Student: The target is a DUF4325 domain-containing protein from Bacteroidota, possibly just one domain of it: MQPQEISIKALIGSPYATDANDGELLYRHLALHTAENRTVEVSFEGLELVTPAFTNASFGRLILEGGVEDFELLVREVGISTPWRALLVETKKNAQRQREERTLGEQ

The starting binder is an antibody Fv: VH: EVKLEESGGGLVQPGGSMKLSCVASGFTSSVYAINWVRQSPEKGLEWVAEIFLEKYSSVTYYAESVKGRFTISSDKSKRSVYLQMNNLRAEDTGIYFCSLDIAEFEYWGQGTLVTVSS VL: QAVVTQESALTTSPGETVTLTCRSSTGAGIGSPGLNWVQEKPDHLFTGLIGGTSNRIPGVPARFSGSLIGDKAALTITGAQTDDEAIYFCALALSKGVVFGGGTKLTVL

Structure prediction before any mutation:
Amino acid sequence: MQPQEISIKALIGSPYATDANDGELLYRHLALHTAENRTVEVSFEGLELVTPAFTNASFGRLILEGGVEDFELLVREVGISTPWRALLVETKKNAQRQREERTLGEQ
Amino acid sequence: EVKLEESGGGLVQPGGSMKLSCVASGFTSSVYAINWVRQSPEKGLEWVAEIFLEKYSSVTYYAESVKGRFTISSDKSKRSVYLQMNNLRAEDTGIYFCSLDIAEFEYWGQGTLVTVSS
Amino acid sequence: QAVVTQESALTTSPGETVTLTCRSSTGAGIGSPGLNWVQEKPDHLFTGLIGGTSNRIPGVPARFSGSLIGDKAALTITGAQTDDEAIYFCALALSKGVVFGGGTKLTVL
Repeated sequence: MQPQEISIKALIGSPYATDANDGELLYRHLALHTAENRTVEVSFEGLELVTPAFTNASFGRLILEGGVEDFELLVREVGISTPWRALLVETKKNAQRQREERTLGEQ
Repeated sequence: EVKLEESGGGLVQPGGSMKLSCVASGFTSSVYAINWVRQSPEKGLEWVAEIFLEKYSSVTYYAESVKGRFTISSDKSKRSVYLQMNNLRAEDTGIYFCSLDIAEFEYWGQGTLVTVSS
Repeated sequence: QAVVTQESALTTSPGETVTLTCRSSTGAGIGSPGLNWVQEKPDHLFTGLIGGTSNRIPGVPARFSGSLIGDKAALTITGAQTDDEAIYFCALALSKGVVFGGGTKLTVL
């Protein structure tokens, strides 16, 4: 299988990655790849605004379901500028913390 | 080999109901999507409904033309997806296909004919 | 709502290269993983050809390829065969569901 590259701008048809519905769209395409244990590159090129609503519904949801270690193995972010990198780091930390709280509550 | 088989089509009167089935096999993913698509001479290919199946939940989507009348559902243990069609109308006549989306590759069944006529 | 536009008909000859295009009125879905090409042959036989804009589905002949040309998605058949005479649809998986183009009838003479 060849690696897939997803352009966020092309996927959502906008430089504004601000909507949870668009985040869910990204999540669905990522989940189809990660469920097959396939690597995927996600490009932030051309984005003018990114918000927690978008990143939580996409990257955060995937980490909540599968954990940050599997996410880092399969999903590679490219073309990301400093403010969006900082936002993504916070998204990952929050999602992993939520996942760990779920697991501890079930033990 | 991925295979899809639709069933349940036939002749029905306007206002009637019908349930279509789609059995999808030949793959192992627990995350996939099934779409119902219909074809008619008047409208060509028309997307009807989607169920996105993930490990712990599912999400459904409907075309505006069928919302409130059609319900898509699944039985993951049987790799089956169903389309319950209520309050059928002449414009619902067509060949209904299920398509399977795994890893962004789409596979199609052979279709089942639904005829709504008085 | 995005509208997906394709050529209504194209004619080619055996051995020629032909390119079909697909355009989204909003730009959404073009160049995305949810962009697919599907072939319809007589008796309503649908076969997926290309997923994710450019990835050939297993079993599809190598003469079929998907790409981007400007703001359009493209399906190219390199060395068309008489058996390629069919209707070709593009489909975009968007937030509100899947949108199909009207299909391109390809004639191979």

Where do they meet?

Tutor: Mostly along the target's helical stretch from Asn21 to Glu36, with Arg38, Arg61 and a patch from Gln4 to Gly13 alongside. Numbering is sequential along each chain, and residues without a heavy-chain or light-chain label are the target's. All structures and binding changes here are computed predictions, not measurements. Each design is compared with the working design, the best so far.

Student: Heavy-chain Phe105, in CDR-H3, grazes Arg38. Is F105G positive, negative or null for affinity?

Tutor: Null, the predictions suggest. The pose changes, and the glycine makes no steady contact. The ring seems to contribute little, but the starting design stays.

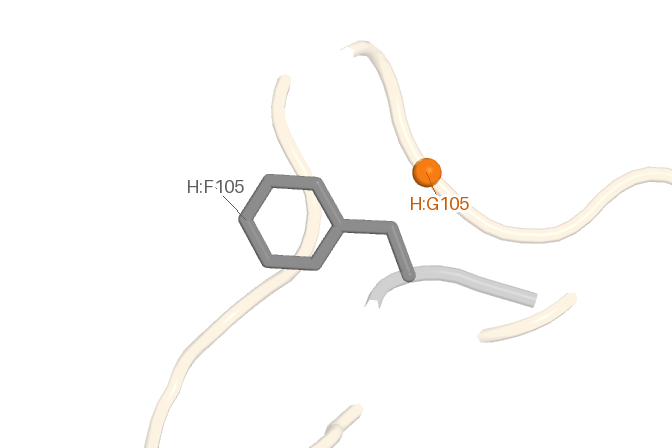
Heavy-chain F105G, with no target residue near enough to draw; close-ups show old side chains gray, new ones orange and target residues blue. In every panel, a dashed line is a polar contact in that particular model; the text counts only contacts that most of the models share.

Student: In CDR-H2, heavy-chain Glu54 hydrogen-bonds to Tyr27, forms a salt bridge with Arg61 and lies near the like-charged Glu65. What does E54D do to the strength of the complex?

Tutor: It is predicted to strengthen it, and becomes the working design. The aspartate keeps the Tyr27 bond and remains near Glu65, without the salt bridge. Light-chain Ser95 gains contact with Asn21, while heavy-chain Tyr61 loses its bond to Glu24. These exchanges don't clearly explain the gain.

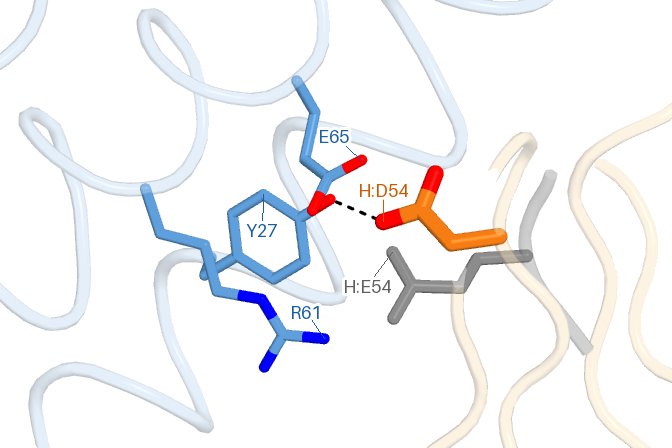
Heavy-chain E54D with Tyr27, Arg61 and Glu65.

Student: Light-chain Leu94, in CDR-L3, brushes Leu25 and Arg28. What does L94Y do to binding?

Tutor: It weakens predicted binding, so we drop it. The tyrosine only skims Leu11 and Leu25. Heavy-chain Asp54 gains a salt bridge with Arg61, but packing on His29 and Asn21 is lost, perhaps because the ring displaces its neighbours.

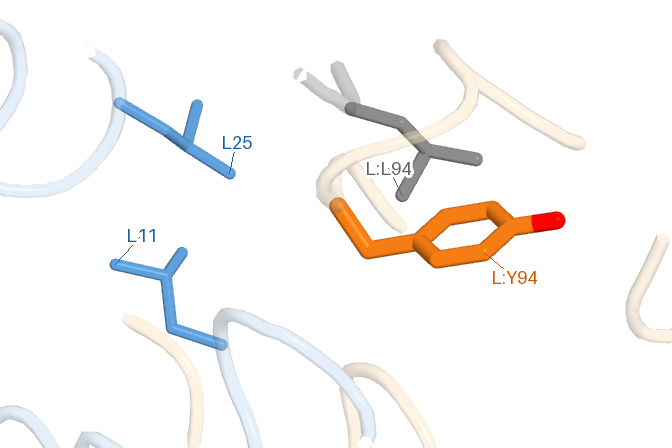
Light-chain L94Y with Leu11 and Leu25.

Student: Light-chain Gly34, in CDR-L1, just reaches His29. How would you rate G34R?

Tutor: Strongly negative, most likely, and no reliable pose emerges. A long, charged side chain may not fit where there was only backbone.

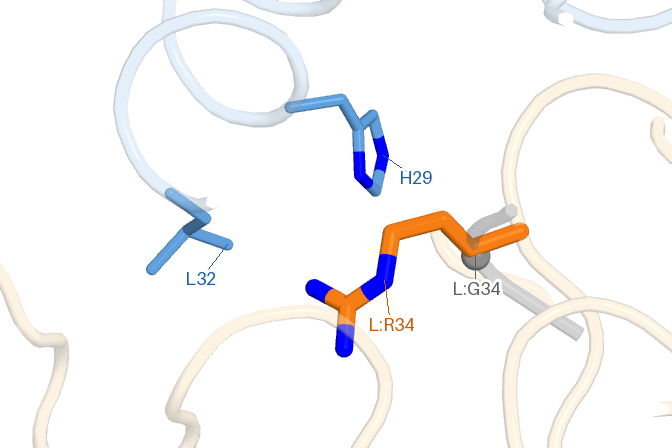
Light-chain G34R with His29 and Leu32.

Student: Heavy-chain Ser57 sits at the fringe of Arg61 and Glu65, and light-chain Ala28 lightly touches Ala10, Ile12 and Gly13. What does heavy-chain S57N/light-chain A28L do to the complex?

Tutor: The predicted complex is much weaker, with its arrangement uncertain. Both side chains grow, so crowding is possible, but neither edit can be singled out.

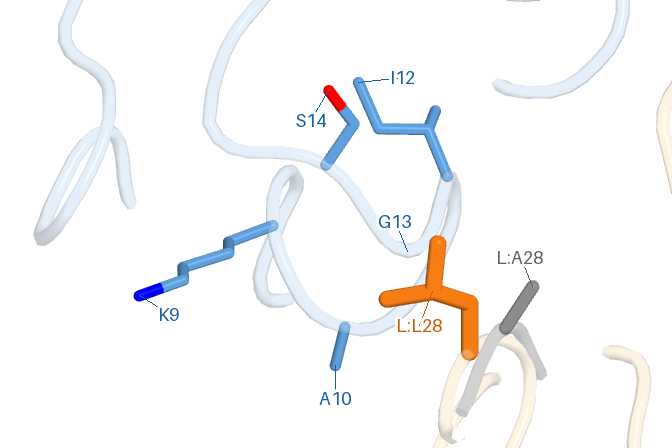
Light-chain A28L with Lys9, Ala10, Ile12, Gly13 and Ser14.

Student: Heavy-chain Tyr56, in CDR-H2, has marginal contact with Glu65. What does Y56K do to binding?

Tutor: It strengthens binding in the model, and we keep it. The lysine has no steady partner, but heavy-chain Asp54 now packs on Tyr27 and pairs with Arg61, and heavy-chain Glu104 hydrogen-bonds to His33. A positive charge may suit the surroundings of Glu65, or help the loop settle.

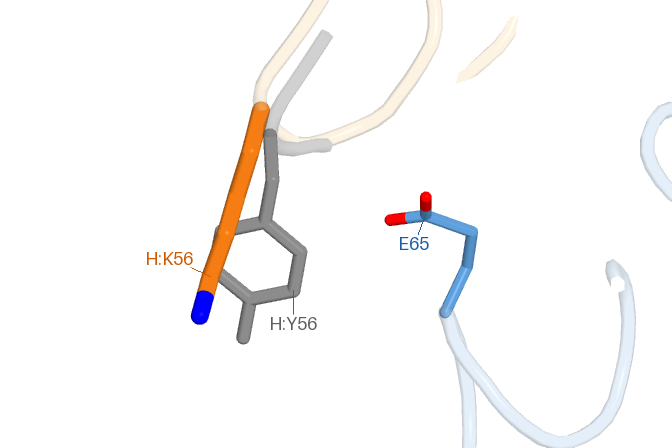
Heavy-chain Y56K with Glu65.

Student: Light-chain Ala28 still borders Ala10, Ile12 and Gly13, and light-chain Gly52, in CDR-L2, grazes Gln4. How does A28L/G52R rate?

Tutor: Very negative for predicted affinity, with no dependable pose. A28L is common to both of these paired designs, which makes it a suspect, though its partners could each be harmful too.

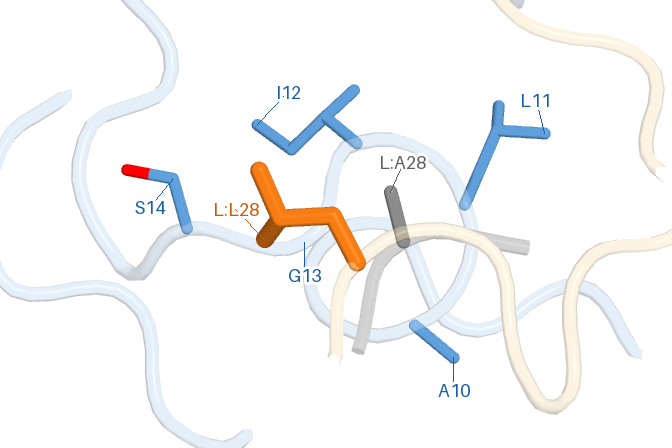
Light-chain A28L with the target stretch from Ala10 to Ser14.

Student: Heavy-chain Ala103, in CDR-H3, rests against Arg38. What does A103L do to the strength of the complex?

Tutor: The modelled complex is stronger, so the edit joins the working design. Leucine lies against His33, Glu36 and Arg38, and heavy-chain Lys55 picks up Ala35. Even charged side chains have nonpolar stems, and leucine probably covers surface that alanine cannot reach.

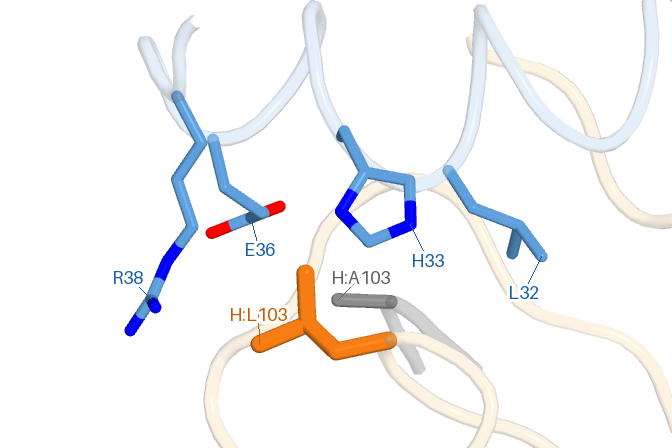
Heavy-chain A103L with Leu32, His33, Glu36 and Arg38.

Student: Light-chain Gly29, in CDR-L1, makes a backbone-to-backbone hydrogen bond with Ala10. What does G29W do to binding?

Tutor: Predicted binding falls sharply. The bond disappears, tryptophan hardly meets Ala10, and heavy-chain Lys55 leaves Ala35. Glycine presumably allows a close backbone approach that a bulky residue prevents.

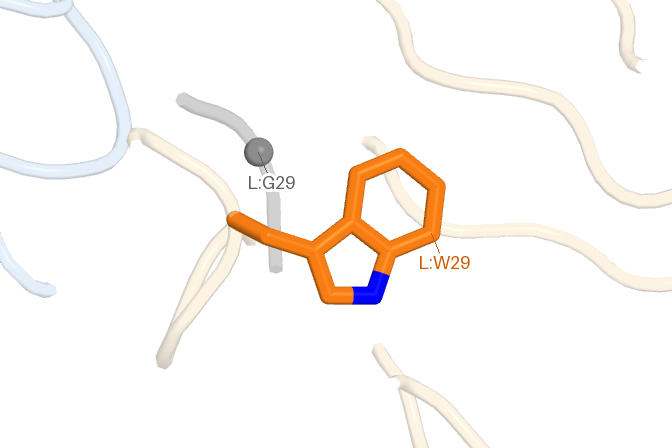
Light-chain G29W, with no target residue near enough to draw.

Student: Heavy-chain Asp54 now packs and hydrogen-bonds with Tyr27 and pairs with Arg61. Is D54G positive, negative or null?

Tutor: Null, most likely, so the aspartate stays. Glycine holds none of those contacts, which suggests they bring little net benefit. Polar interactions often only repay the cost of shedding water.

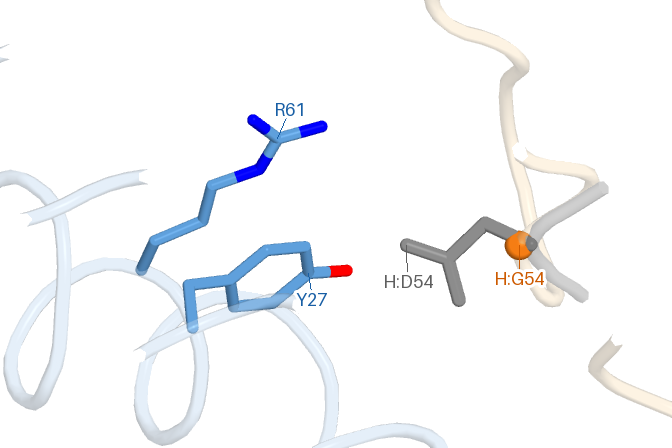
Heavy-chain D54G with Tyr27 and Arg61.

Student: Light-chain Ile30, in CDR-L1, brushes Ala10. What does I30W do to the complex?

Tutor: It is computed to weaken it greatly. The tryptophan merely skirts Ser7 and Ala10, while heavy-chain packing on Tyr27 and Ala35 is lost. Bulk here may tilt the whole antibody.

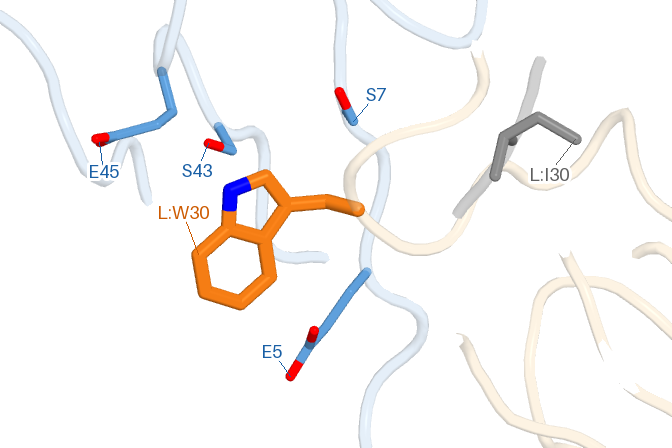
Light-chain I30W with Glu5, Ser7, Ser43 and Glu45.

Student: In CDR-H1, heavy-chain Ser30 has a backbone hydrogen bond to Glu36, and heavy-chain Tyr32 touches Leu32 lightly. What does S30T/Y32R do to binding?

Tutor: Expected binding is far weaker, and the pose is unresolved. A charge beside Leu32 could be costly, as could branching near the backbone bond, but the pair doesn't separate them.

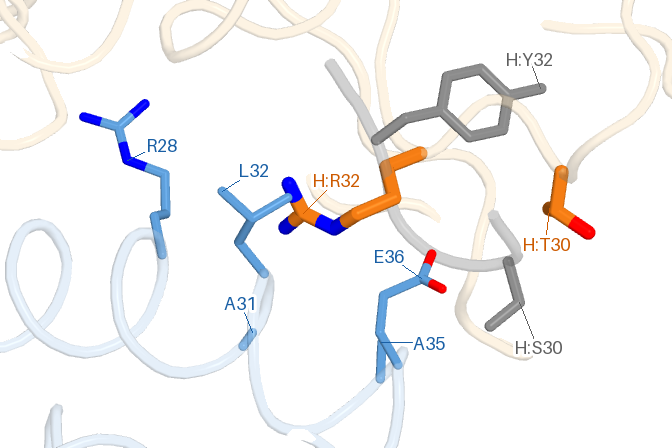
Heavy-chain S30T/Y32R with Arg28, Ala31, Leu32, Ala35 and Glu36.

Student: Heavy-chain Asp101, in CDR-H3, also grazes Leu32. How would you rate D101I?

Tutor: Positive, by the prediction, and it carries forward. Isoleucine touches Leu32 no more closely, heavy-chain Glu104 loses His29, and heavy-chain Lys55 loses Ala35. The contacts don't account for the gain, though removing a charge beside a hydrophobic residue may help.

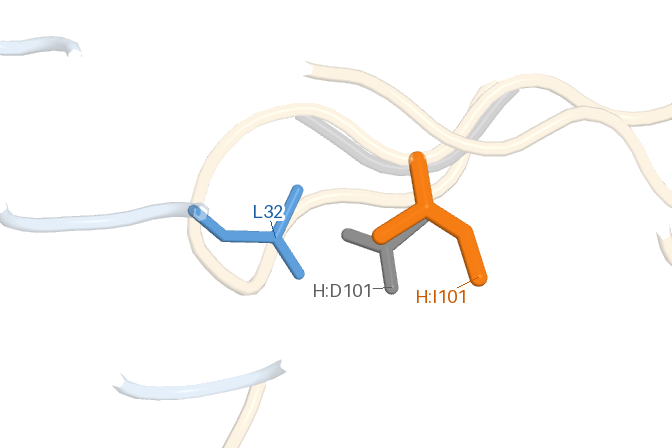
Heavy-chain D101I with Leu32.

Student: Heavy-chain Phe52, in CDR-H2, lies against Arg28 and Leu32, while light-chain Ile30 skims Ala10. What does heavy-chain F52L/light-chain I30Y do to the complex?

Tutor: It is predicted to weaken it severely. The leucine keeps both partners and adds Tyr27, and the tyrosine still only skims Ala10. Heavy-chain Asp54 loses its Tyr27 packing and Arg61 salt bridge, and heavy-chain Tyr61 its bond to Arg28. Given I30W, the new ring is suspect, but F52L may contribute.

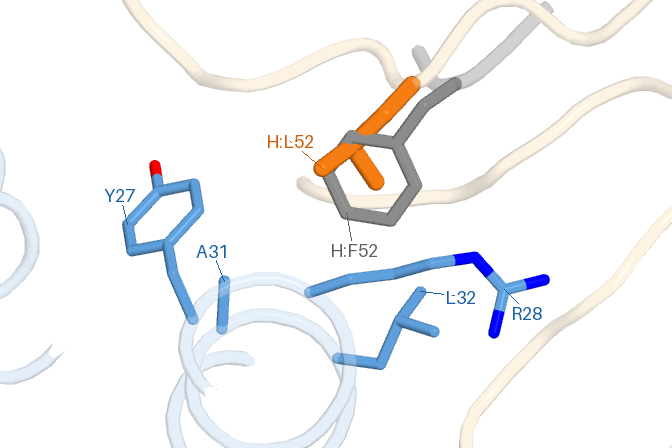
Heavy-chain F52L with Tyr27, Arg28, Ala31 and Leu32.

Student: Heavy-chain Ile102, in CDR-H3, just reaches Glu36, and light-chain Ala93, in CDR-L3, just reaches Leu25. What does heavy-chain I102R/light-chain A93W do to binding?

Tutor: It strengthens predicted binding, and both edits enter the working design. The arginine packs against Glu36 and forms a salt bridge with it, while the tryptophan spreads across Arg28, His29 and Leu32. Matching a charge and covering the helix face are both plausible gains, but the credit can't be divided.

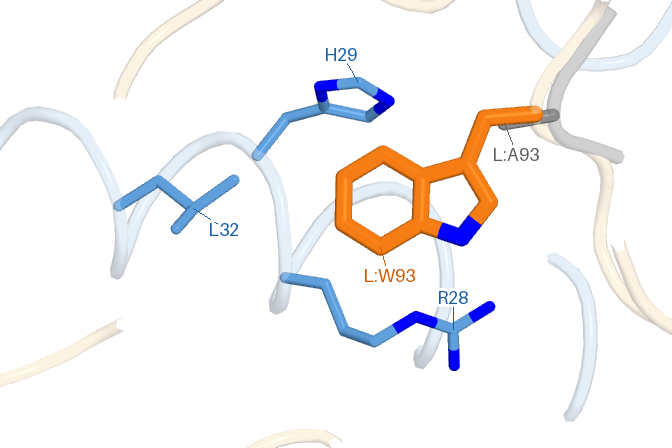
Light-chain A93W with Arg28, His29 and Leu32.

Student: Heavy-chain Asp54 still engages Tyr27 and Arg61. How does D54M rate?

Tutor: Probably null, so the working design stands. Methionine keeps only the Tyr27 packing. Heavy-chain Phe52 gains Ala31, and heavy-chain Glu104 loses its bond to His33. Since glycine is tolerated too, the earlier gain may owe more to removing glutamate than to adding aspartate.

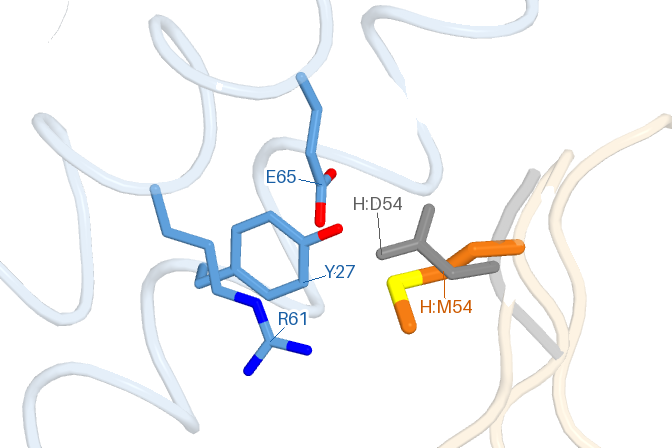
Heavy-chain D54M with Tyr27, Arg61 and Glu65.

Student: Light-chain Gly27 brushes Ala10 and Gly13. Light-chain Ser95 contacts Asn21 and hydrogen-bonds to Asp22 and, through its backbone, Arg28. What does G27N/S95W do to the complex?

Tutor: The model has it weaker. The asparagine adds no contacts. The tryptophan keeps Asn21 and Arg28 but trades Asp22 for packing and a hydrogen bond with Glu24, which heavy-chain Tyr61 also bonds to. Losing Asp22 may outweigh this, or the loop may need its glycine.

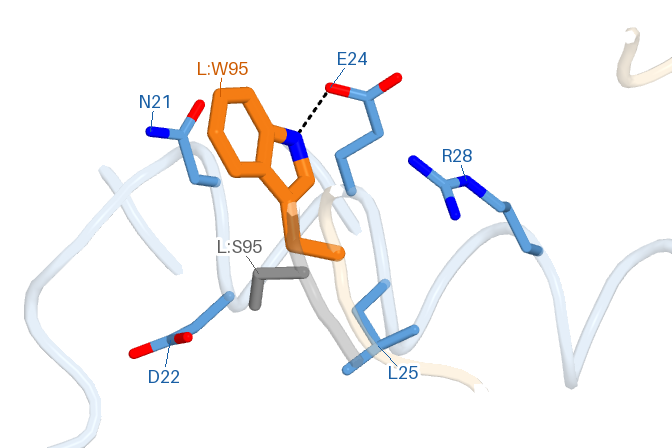
Light-chain S95W with Asn21, Asp22, Glu24, Leu25 and Arg28.

Student: Light-chain Ala28 lightly touches the stretch from Ala10 to Gly13. What does A28K do to binding?

Tutor: It weakens computed binding. Lysine presses against Ile12 and Gly13, and the light chain gains contacts with Leu11 and Gln4, but light-chain Ser95 loses its bond to Asp22. As with leucine, the larger side chain may push the loop out of place.

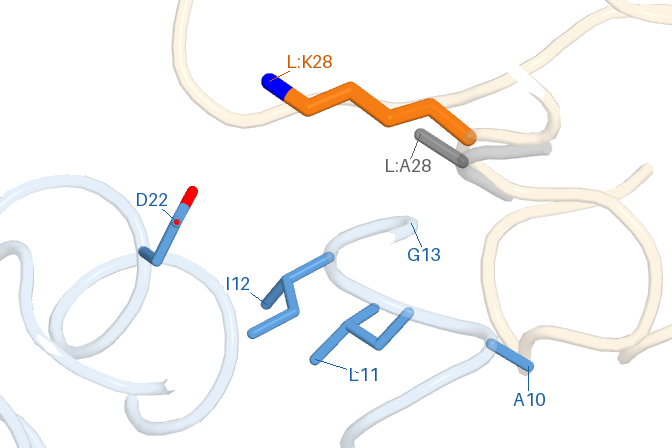
Light-chain A28K with Ala10, Leu11, Ile12, Gly13 and Asp22.

Student: Which design is best overall?

Tutor: The one carrying heavy-chain E54D/Y56K/D101I/I102R/A103L and light-chain A93W. It is predicted to bind far better than the start, with a confidently modelled interface: VH: EVKLEESGGGLVQPGGSMKLSCVASGFTSSVYAINWVRQSPEKGLEWVAEIFLDKKSSVTYYAESVKGRFTISSDKSKRSVYLQMNNLRAEDTGIYFCSLIRLEFEYWGQGTLVTVSS VL: QAVVTQESALTTSPGETVTLTCRSSTGAGIGSPGLNWVQEKPDHLFTGLIGGTSNRIPGVPARFSGSLIGDKAALTITGAQTDDEAIYFCALWLSKGVVFGGGTKLTVL

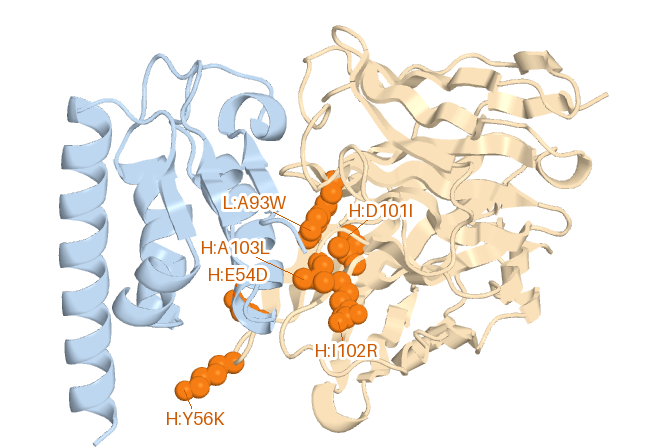
The final complex, with the target pale blue, the binder pale orange and the changed side chains as orange spheres.

Student: So what does this target want from a binder?

Tutor: The predictions favor covering its helix face with large nonpolar side chains, with polar partners around them. Heavy-chain Phe52 and light-chain Trp93 cover Arg28 and Leu32, heavy-chain Val31 meets Ala31, Leu32 and Ala35, and heavy-chain Leu103 spans His33, Glu36 and Arg38. Arg28 also takes a salt bridge from heavy-chain Glu50 and a hydrogen bond from heavy-chain Tyr61. Glu36 pairs with heavy-chain Arg102, although that edit and the tryptophan are only assessed together.

The predictions also prefer isoleucine to aspartate at heavy-chain 101, and lysine to tyrosine at heavy-chain 56. Heavy-chain 54 is permissive despite its contacts, with aspartate favored over glutamate.

Near Ala10 to Gly13, they favor keeping CDR-L1 compact, with light-chain Ala28, Gly29 and Ile30 intact. Avoid added bulk there and at light-chain 34 and 94. The bond from light-chain Ser95 to Asp22 also looks worth preserving, since two of the weaker designs lose it.